Side-chain requirements of an antibody interface with UPF0235 protein Nit79A3_2621

A loop of serine, glycine and cysteine offers an antibody little to grip, since much of its surface is peptide backbone. The site considered here, on UPF0235 protein Nit79A3_2621 from Pseudomonadota, sets such a loop among tyrosine rings, amides and carboxylates, so a binder must accommodate both nonpolar surface and polar groups. All structures and outcomes below are predictions from models, and none has been checked by experiment.

The target sequence is: MSWYRYDDANNLVLTLHIQTGAKNTEAAGLHGDALRIKLAAAPVEGKANAALLKFLAKHFDVPLSQVILRQGDKSRHKVIIIQQSGCGPDVLYSELQS

The starting antibody Fv is: VH: QVQLQESGPGLVKPSETLSLTCTVSGFYIDGKFWHWVRQAPGKGLEWLGVIRDNGGTSYNTPFTSRLTISVDTSKNQFSLKLSSVTAADTAVYYCARSHKTAFDHWGQGTLVTVSS VL: EIVLTQSPDFQSVTPKEKVTITCRASQSVGNHLHWYQQKPDQSPKLLIKHASTLESGIPSRFSGSGSGTDFTLTINSLEAEDAATYYCQQHSNGIWTFGQGTKLEIK

Modelled complex:
């Protein structure tokens, strides 16, 4: 199972494992079937979610309103929808693959 | 370096299906957006459609009933089929890659002529 | 659907002149507006991405500006090799479109 897929409306669906308290926000390899995101945010539930959604909106170059937390409001395992981005999942990972 | 190369027949009869393949080298297909764009002689660029590495497609509206784009990740290739062609489909066909919505790599293009 | 309208369609220019090409979008595209150069019998080449970012290897005489609906490509001292057709291109909501093109010729 991949950490990303496209749904029937061609929205990007991400499965993420979130690790808070990092110095810098960055993708850090796989955690099972999820992409691990080290997040530069305090381990406070609302602040971590807000930081994650802003990070994704920036990298996928979409308005924050097009980044939807579908599952995992209170969990490190999160499912995120990125609506109608022209950016692929490689914007999170391609710099680490060079 | 990333290279894209179109291949397929340069002559197609009216009412038949135009079929092209783009071979990607120097880069894996995953994570990027892969496109077909065409240009009729003396005319501008026309976007046809896009495929994602897991097979999700979007097509330009005029082509939704005739166009199929597919991907074969094991061969690092993606393909175009355009059914029921007419002389209006005569064009140079390009495959292209997009990153952050810009087309940063293009194939050399292949002319397909629709003629009896 | 978003329509990109370029101006002018055609311009005959003298070397070393400043050339300005405009692209107007029918709706806002933010900065998802890119410029391409296409020389005769060649593939398009990306010049400017995201309105104003010069692509690696492109001469600094090329620049881009604008946001939202109004965009400009500028060539600040035209060279003979710049004779080509120039296209703007946008993405919005999963759809890519091109402007109609602007052809530059050398007098």
């Amino acid at each position: 199972m991949s950490w990303y897929r496209y749904d029937d409306a061609n929205n990007l669906v991400l499965t993420l494992h979130i690790q808070t308290g990092a110095k810098n926000t960055e993708a850090a390899g796989l955690h099972g079937d999820a992409l691990r995101i080290k997040l530069a945010a305090a381990p406070v539930e609302g602040k971590a979610n807000a930081a994650l959604l802003k990070f994704l909106a920036k990298h996928f170059d979409v308005p924050l309103s097009q980044v939807i937390l579908r599952q995992g409001d209170k969990s490190r395992h999160k499912v995120i929808i990125i609506q109608q981005s022209g950016c692929g999942p490689d914007v999170l990972y391609s710099e680490l693959q060079s | 370096q990333v290279q894209l190369q179109e291949s397929g027949p340069g002559l197609v009869k009216p009412s038949e299906t135009l079929s092209l393949t783009c071979t990607v080298s120097g880069f894996y297909i995953d994570g990027k957006f892969w496109h077909w764009v065409r240009q009729a002689p003396g005319k501008g660029l026309e976007w046809l459609g896009v495929i994602r590495d897991n097979g999700g497609t979007s097509y330009n509206t005029p082509f939704t009933s005739r166009l199929t784009i597919s991907v074969d990740t094991s061969k690092n290739q993606f393909s175009l089929k355009l059914s029921s062609v007419t002389a209006a489909d005569t064009a140079v066909y390009y495959c292209a890659r997009s990153h952050k919505t810009a087309f940063d790599h293009w194939g050399q293009g292949t002319l397909v002529t629709v003629s009896s | 659907e978003i329509v990109l309208t370029q101006s002018p369609d055609f311009q005959s220019v003298t070397p070393k002149e400043k050339v300005t090409i405009t692209c107007r979008a029918s709706q806002s595209v933010g900065n998802h507006l890119h410029w391409y150069q296409q020389k005769p019998d060649q593939s398009p080449k990306l010049l400017i991405k995201h309105a104003s970012t010069l692509e690696s290897g492109i001469p600094s005489r090329f620049s881009g500006s604008g946001s939202g609906t109004d965009f400009t490509l500028t060539i600040n001292s035209l060279e003979a090799e710049d004779a080509a057709t120039y296209y703007c291109q946008q993405h919005s909501n999963g759809i890519w479109t091109f402007g109609q093109g602007t052809k530059l010729e050398i007098k």

Residues are numbered sequentially along each chain, without an antibody numbering scheme. Initially, heavy CDR-H2 faces target Tyr4, Tyr6 and Asn10, while CDR-H1, CDR-H3 and light CDR-L3 gather around target Gly86 and its neighbours. Each design is compared with the parent sequence, meaning the best one up to that point.

1. Leucine in place of heavy Gly56 gives a much poorer predicted binder. The glycine, in CDR-H2, only grazes target Asn10, and with leucine the antibody cannot be placed reliably on the target. There may be too little room for a projecting, branched side chain, although no dependable contacts are available to confirm this. Glycine stays.

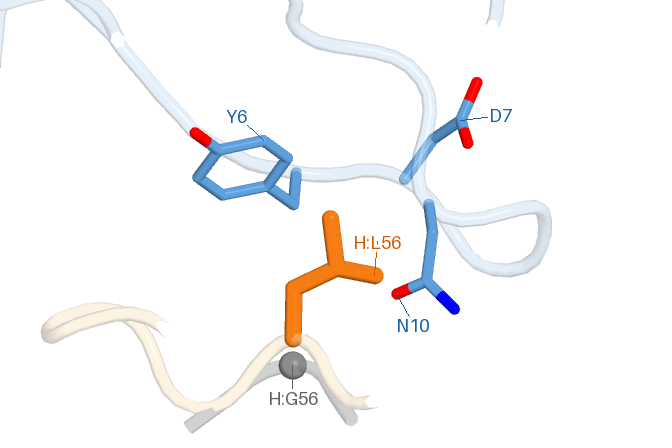
Leucine (orange) in place of heavy Gly56 (gray), laid onto the parent's pose, with target Tyr6, Asp7 and Asn10 in blue. In every panel, a dashed line is a polar contact in that particular model; the text follows the consensus of the predictions, so the two can differ.

2. Glycine in place of heavy Asp53, together with phenylalanine in place of light Asn31, is predicted to be neutral. The CDR-H2 aspartate lies against target Tyr4 and hydrogen-bonds to it, whereas glycine makes no lasting contact. In CDR-L1, either residue merely brushes target Asp61. The aspartate's bond seems dispensable, unless the mutations offset each other. Neither is kept.

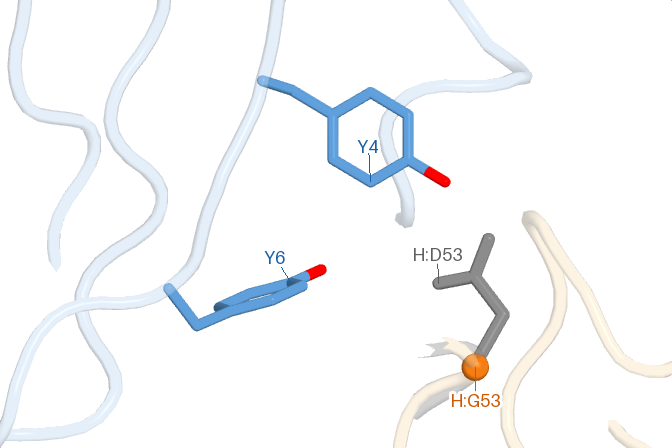
Glycine in place of heavy Asp53, with target Tyr4 and Tyr6.

3. With glycine in place of light His91, predicted affinity is far lower. The CDR-L3 histidine rests on target Gly86, and its removal leaves no well-defined complex. Because a target glycine has no side chain to contribute, the antibody probably has to supply the bulk at this contact. The parent sequence stands.

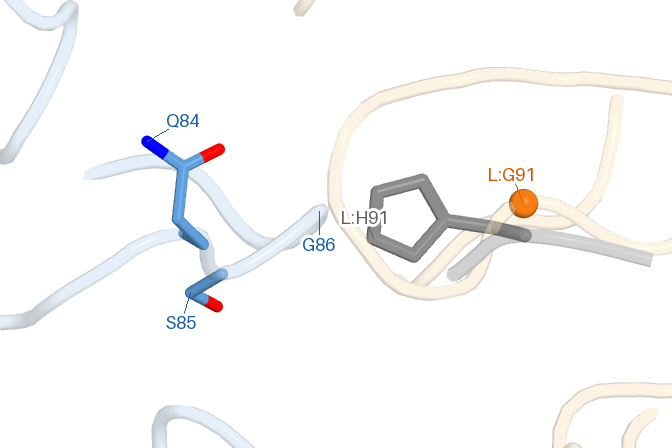
Glycine in place of light His91, laid onto the parent's pose, with target Gln84, Ser85 and Gly86.

4. Lysine in place of light Gly94 is predicted to be strongly deleterious. This CDR-L3 glycine has only marginal contact with target Gln84, and the lysine design has no reliable binding geometry. One possible cause is a positive charge brought to the interface without a suitable partner. The mutation is discarded.

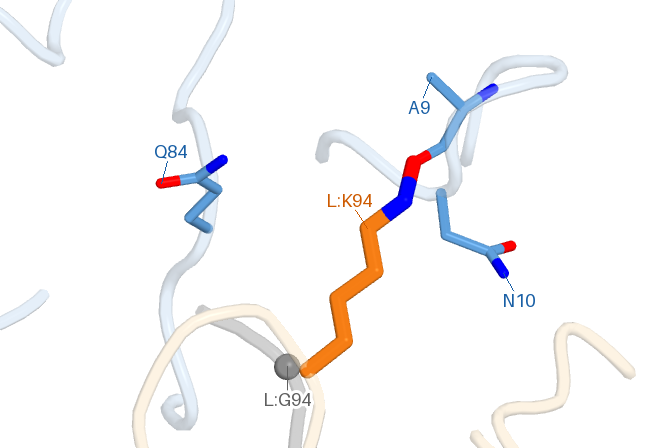
Lysine in place of light Gly94, with target Ala9, Asn10 and Gln84.

5. The design with leucine in place of heavy Phe33 is expected to be a stronger binder. In CDR-H1, phenylalanine covers target Gly86, Cys87 and Gly88, while leucine meets Gly86 and Cys87 alone. The contacts do not themselves explain the gain, but a smaller, still hydrophobic side chain may fit this loop more comfortably than a rigid ring. Heavy Leu33 enters the parent sequence.

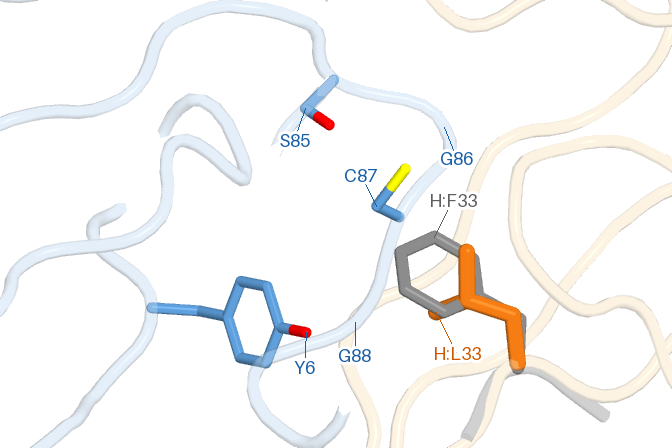
Leucine in place of heavy Phe33, with target Gly86, Cys87 and Gly88.

6. Threonine in place of heavy Leu33 is predicted to be severely damaging. Where leucine sits against target Gly86 and Cys87, threonine yields no trustworthy arrangement of the complex. It is shorter, polar and branched close to the backbone, so the position appears to need nonpolar surface with sufficient reach. Leucine is retained.

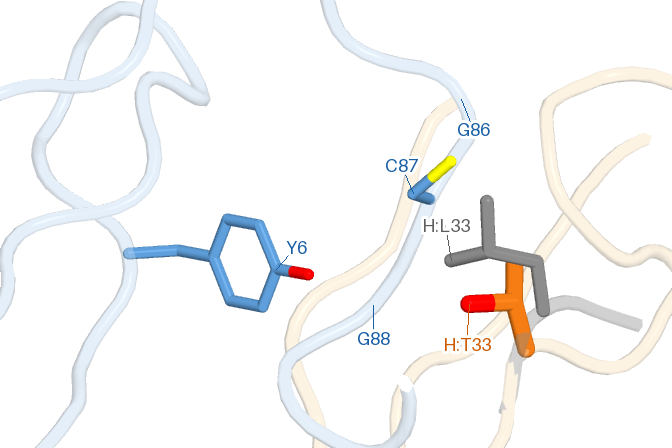
Threonine in place of heavy Leu33, with target Tyr6, Gly86, Cys87 and Gly88.

7. With glutamine in place of light Gly94, predicted affinity is higher. Glycine scarcely reaches target Gln84, but glutamine lies along it and hydrogen-bonds to the backbone of target Asn10 and Ser85. Elsewhere, the backbone of heavy Gly31 gains a bond to target Tyr4. The contrast with lysine suggests that a long side chain suits this position when it ends in a neutral amide, which can both donate and accept hydrogen bonds. Light Gln94 is carried forward.

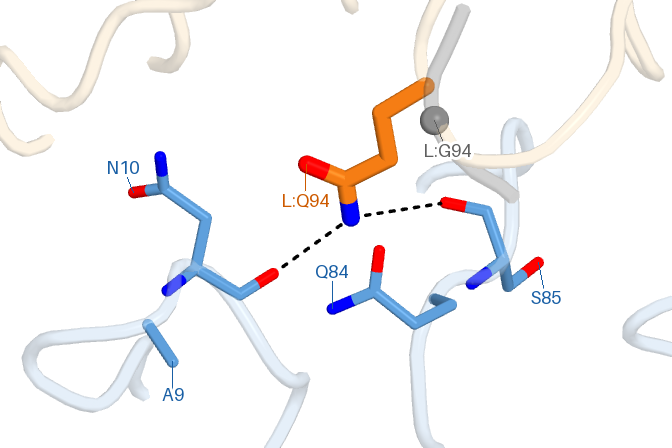
Glutamine in place of light Gly94, with target Ala9, Asn10, Gln84 and Ser85.

8. Tyrosine in place of heavy His99 and tyrosine in place of light His91 together give a far better predicted binder. In CDR-H3, the histidine's hydrogen bond to target Asp90 gives way to packing against target Asp90 and Val91 and a bond to target Gln97. Light Tyr91 keeps the contact with target Gly86, extends it to Ser85, and hydrogen-bonds to the target backbone at Gln84 and Gly86. Each tyrosine plausibly helps by pairing a broad ring with a far-reaching hydroxyl, but neither can be credited alone. Heavy Tyr28, Gly31 and Lys32 also gain bonds to the backbone of target Ser98, Asp90 and Leu96, respectively. Lost in exchange are the salt bridge from heavy Lys32 to target Asp90 and packing by heavy Tyr28 and light Gln94. Both mutations join the parent sequence.

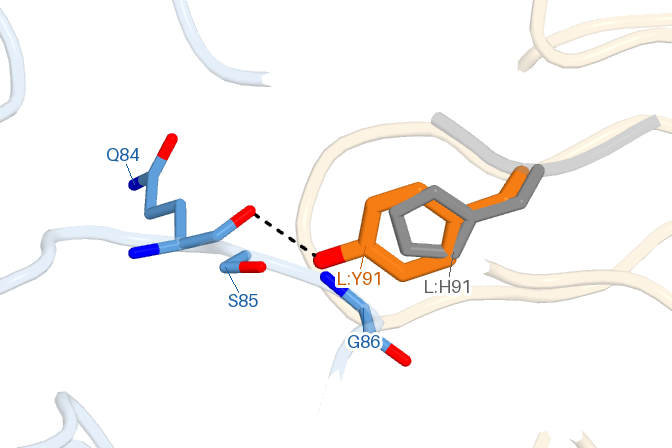
Tyrosine in place of light His91, with target Gln84, Ser85 and Gly86.

9. Combining threonine in place of heavy Gly31 with glutamate in place of heavy Asp53 makes predicted affinity much lower. Glutamate preserves the aspartate's contacts with target Tyr4. Threonine touches target Tyr4 and Asp90 but lacks the hydrogen bonds that the glycine backbone makes to them. CDR-H1 also loses contacts with target Leu96 and Ser98, although heavy Lys32 regains its salt bridge. Crowding by threonine is a reasonable suspicion, but the mutations are not separated, and both are dropped.

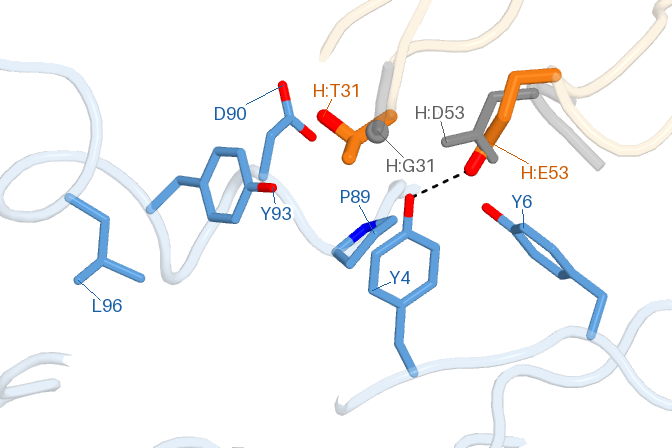
Threonine in place of heavy Gly31 and glutamate in place of heavy Asp53, with target Tyr4, Tyr6, Asp90 and Leu96.

10. Arginine in place of heavy Tyr99 is expected to give a weaker binder. Tyrosine's packing with target Asp90 and Val91 and its bond to Gln97 are traded for salt bridges to target Asp90 and Glu95. Heavy Lys32 pairs with target Asp90 again, while CDR-H1 loses contacts along the target's C-terminal residues. Ion pairs carry a cost in lost hydration, and here they apparently fail to replace what the ring provides. Tyrosine remains.

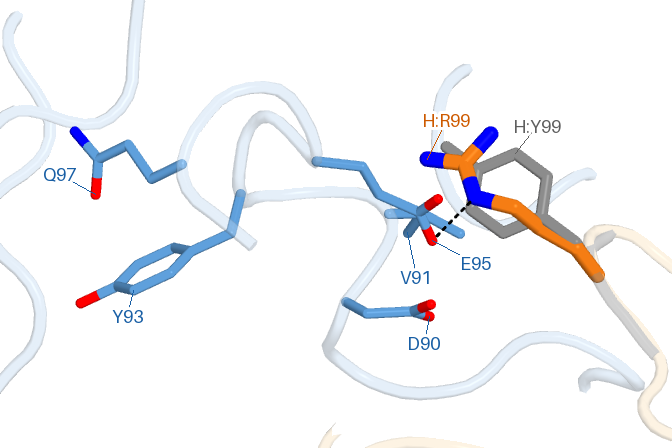
Arginine in place of heavy Tyr99, with target Asp90, Val91, Glu95 and Gln97.

11. Tyrosine in place of heavy Lys100 is predicted to be highly deleterious. Both side chains reach from CDR-H3 to target Cys87 and Val91, and tyrosine adds a hydrogen bond to the backbone of target His59. However, heavy Phe27 and Tyr28 lose their contacts with target Ser98, and heavy Lys32 its bond to target Leu96. The ring may be accommodated at the expense of CDR-H1, and the mutation is not kept.

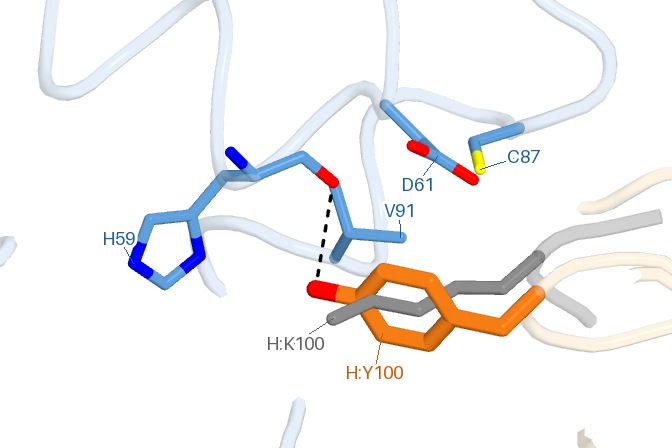
Tyrosine in place of heavy Lys100, with target His59, Asp61, Cys87 and Val91.

12. A design with glycine in place of heavy Arg52 and aspartate in place of heavy Tyr99 is a much poorer predicted binder. No credible bound arrangement emerges. Glycine removes the CDR-H2 side chain that lies across target Tyr6 and Asn10, while aspartate replaces the ring beside target Asp90 and Val91 with a potentially repulsive negative charge. Either could be responsible, and the parent sequence is unchanged.

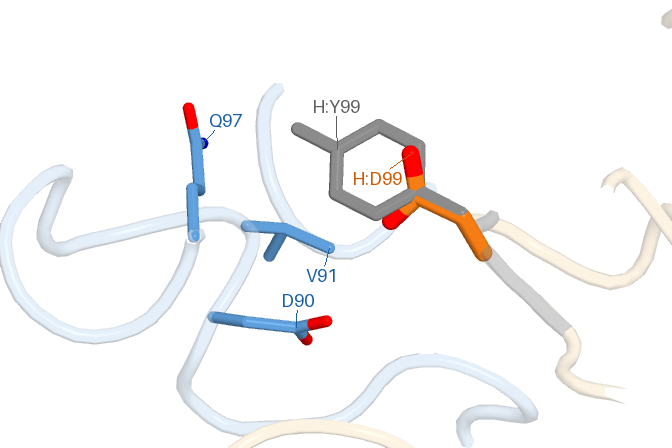
Aspartate in place of heavy Tyr99, laid onto the parent's pose, with target Asp90, Val91 and Gln97.

13. For tryptophan in place of heavy Arg52, predicted affinity is far lower. Tryptophan meets target Tyr6 and Asn10 as arginine does, and heavy Asn54 gains a bond to the backbone of target Tyr6. The losses fall in CDR-H1, where heavy Phe27 and Tyr28 release target Ser98 and heavy Gly31 loses its bond to target Asp90. Touching the same neighbours seems insufficient to preserve the wider interface. Arginine stays.

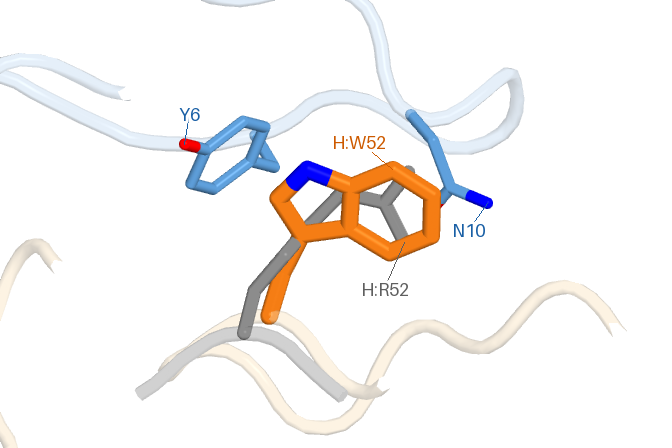
Tryptophan in place of heavy Arg52, with target Tyr6 and Asn10.

14. Proline in place of heavy Gly56 is predicted to be tolerated, with no clear gain. Glycine only skims target Asn10, whereas proline settles against target Tyr6. Light Gln94 gains a bond to target Asn10, but heavy Asn54 and Leu33 lose contact with target Tyr6 and Cys87, respectively. These changes appear to balance, and the compact ring may fit where leucine does not. The parent sequence keeps glycine.

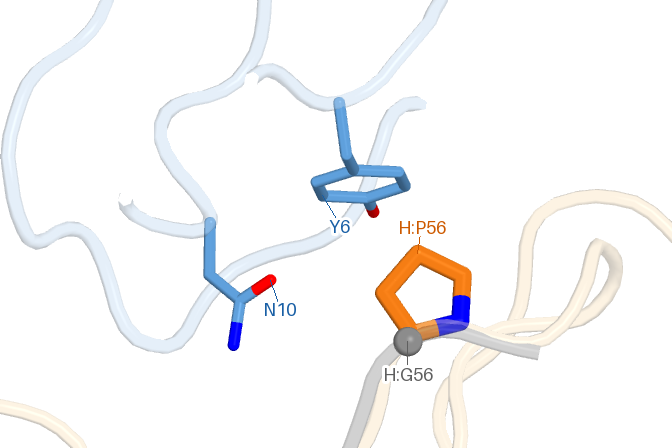
Proline in place of heavy Gly56, with target Tyr6 and Asn10.

15. Proline in place of heavy Leu33, with asparagine in place of light Gln94, is predicted to be very damaging. Leucine's contact with target Cys87 becomes a proline contact with target Gly88. Glutamine, which in the current parent bonds to the backbone of target Ala9, gives way to a shorter amide that hardly reaches target Asn10 and Ser85. The antibody shifts on the target, and CDR-H1 loses contacts with target Leu96 and Ser98. Backbone restriction and reduced reach could both contribute, and neither mutation is retained.

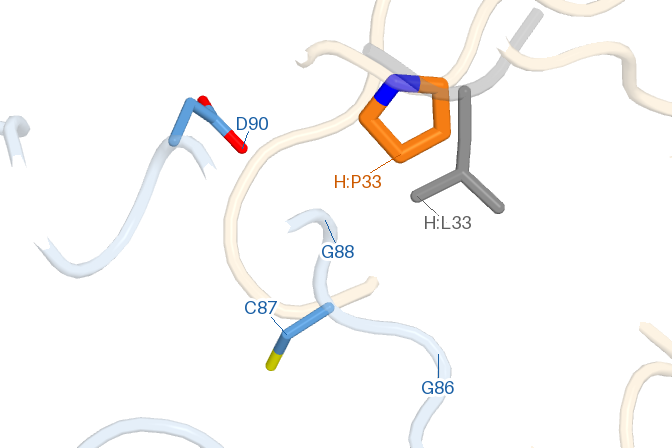
Proline in place of heavy Leu33, with target Gly86, Cys87, Gly88 and Asp90.

16. With methionine in place of heavy Arg52, the antibody is expected to be a much weaker binder. Methionine maintains contact with target Tyr6 and Asn10, yet CDR-H1 again loses contacts with target Leu96 and Ser98. Since a flexible side chain and a bulky aromatic one both fare badly, arginine's charge or guanidinium shape may matter, although the local contacts do not show how. The mutation is rejected.

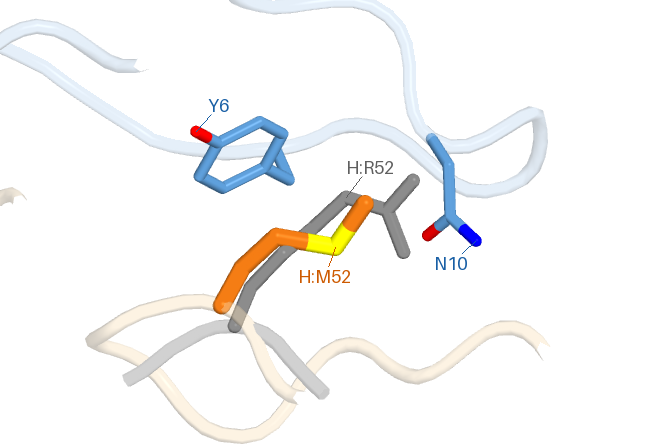
Methionine in place of heavy Arg52, with target Tyr6 and Asn10.

Design 8 ranks highest in the series. It differs from the start by heavy Leu33, heavy Tyr99, light Tyr91 and light Gln94, and is a far better predicted binder with a confidently modelled interface.

Its sequence is: VH: QVQLQESGPGLVKPSETLSLTCTVSGFYIDGKLWHWVRQAPGKGLEWLGVIRDNGGTSYNTPFTSRLTISVDTSKNQFSLKLSSVTAADTAVYYCARSYKTAFDHWGQGTLVTVSS VL: EIVLTQSPDFQSVTPKEKVTITCRASQSVGNHLHWYQQKPDQSPKLLIKHASTLESGIPSRFSGSGSGTDFTLTINSLEAEDAATYYCQQYSNQIWTFGQGTKLEIK

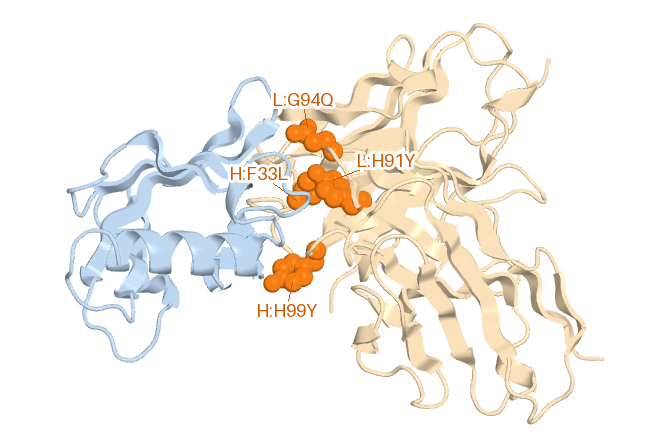
The final complex, with the target in pale blue, the antibody in pale orange and the side chains that differ from the start as orange spheres.

Around the target loop from Gln84 to Gly88, the predictions favor close packing combined with hydrogen bonds to backbone. Heavy position 33 prefers a medium-sized hydrophobic residue, and light position 94 a long, neutral amide. Tyrosines at light 91 and heavy 99 are favored as a pair, the first covering the loop and the second target Asp90 and Val91. Heavy Arg52 is best left against target Tyr6 and Asn10, and heavy Lys100 against target Cys87 and Val91. Heavy position 56 should stay compact, as probably should heavy 31.

The predictions disfavor removing the ring at light 91, lysine at light 94, threonine at heavy 33, and exchanging heavy Tyr99 for a charged residue. They also caution against judging a mutation by its local contacts, because several poorer predicted binders keep or add these while losing others at a distance. The favored interface covers the central loop while preserving the hydrogen bonds between CDR-H1 and the target backbone at Leu96 and Ser98.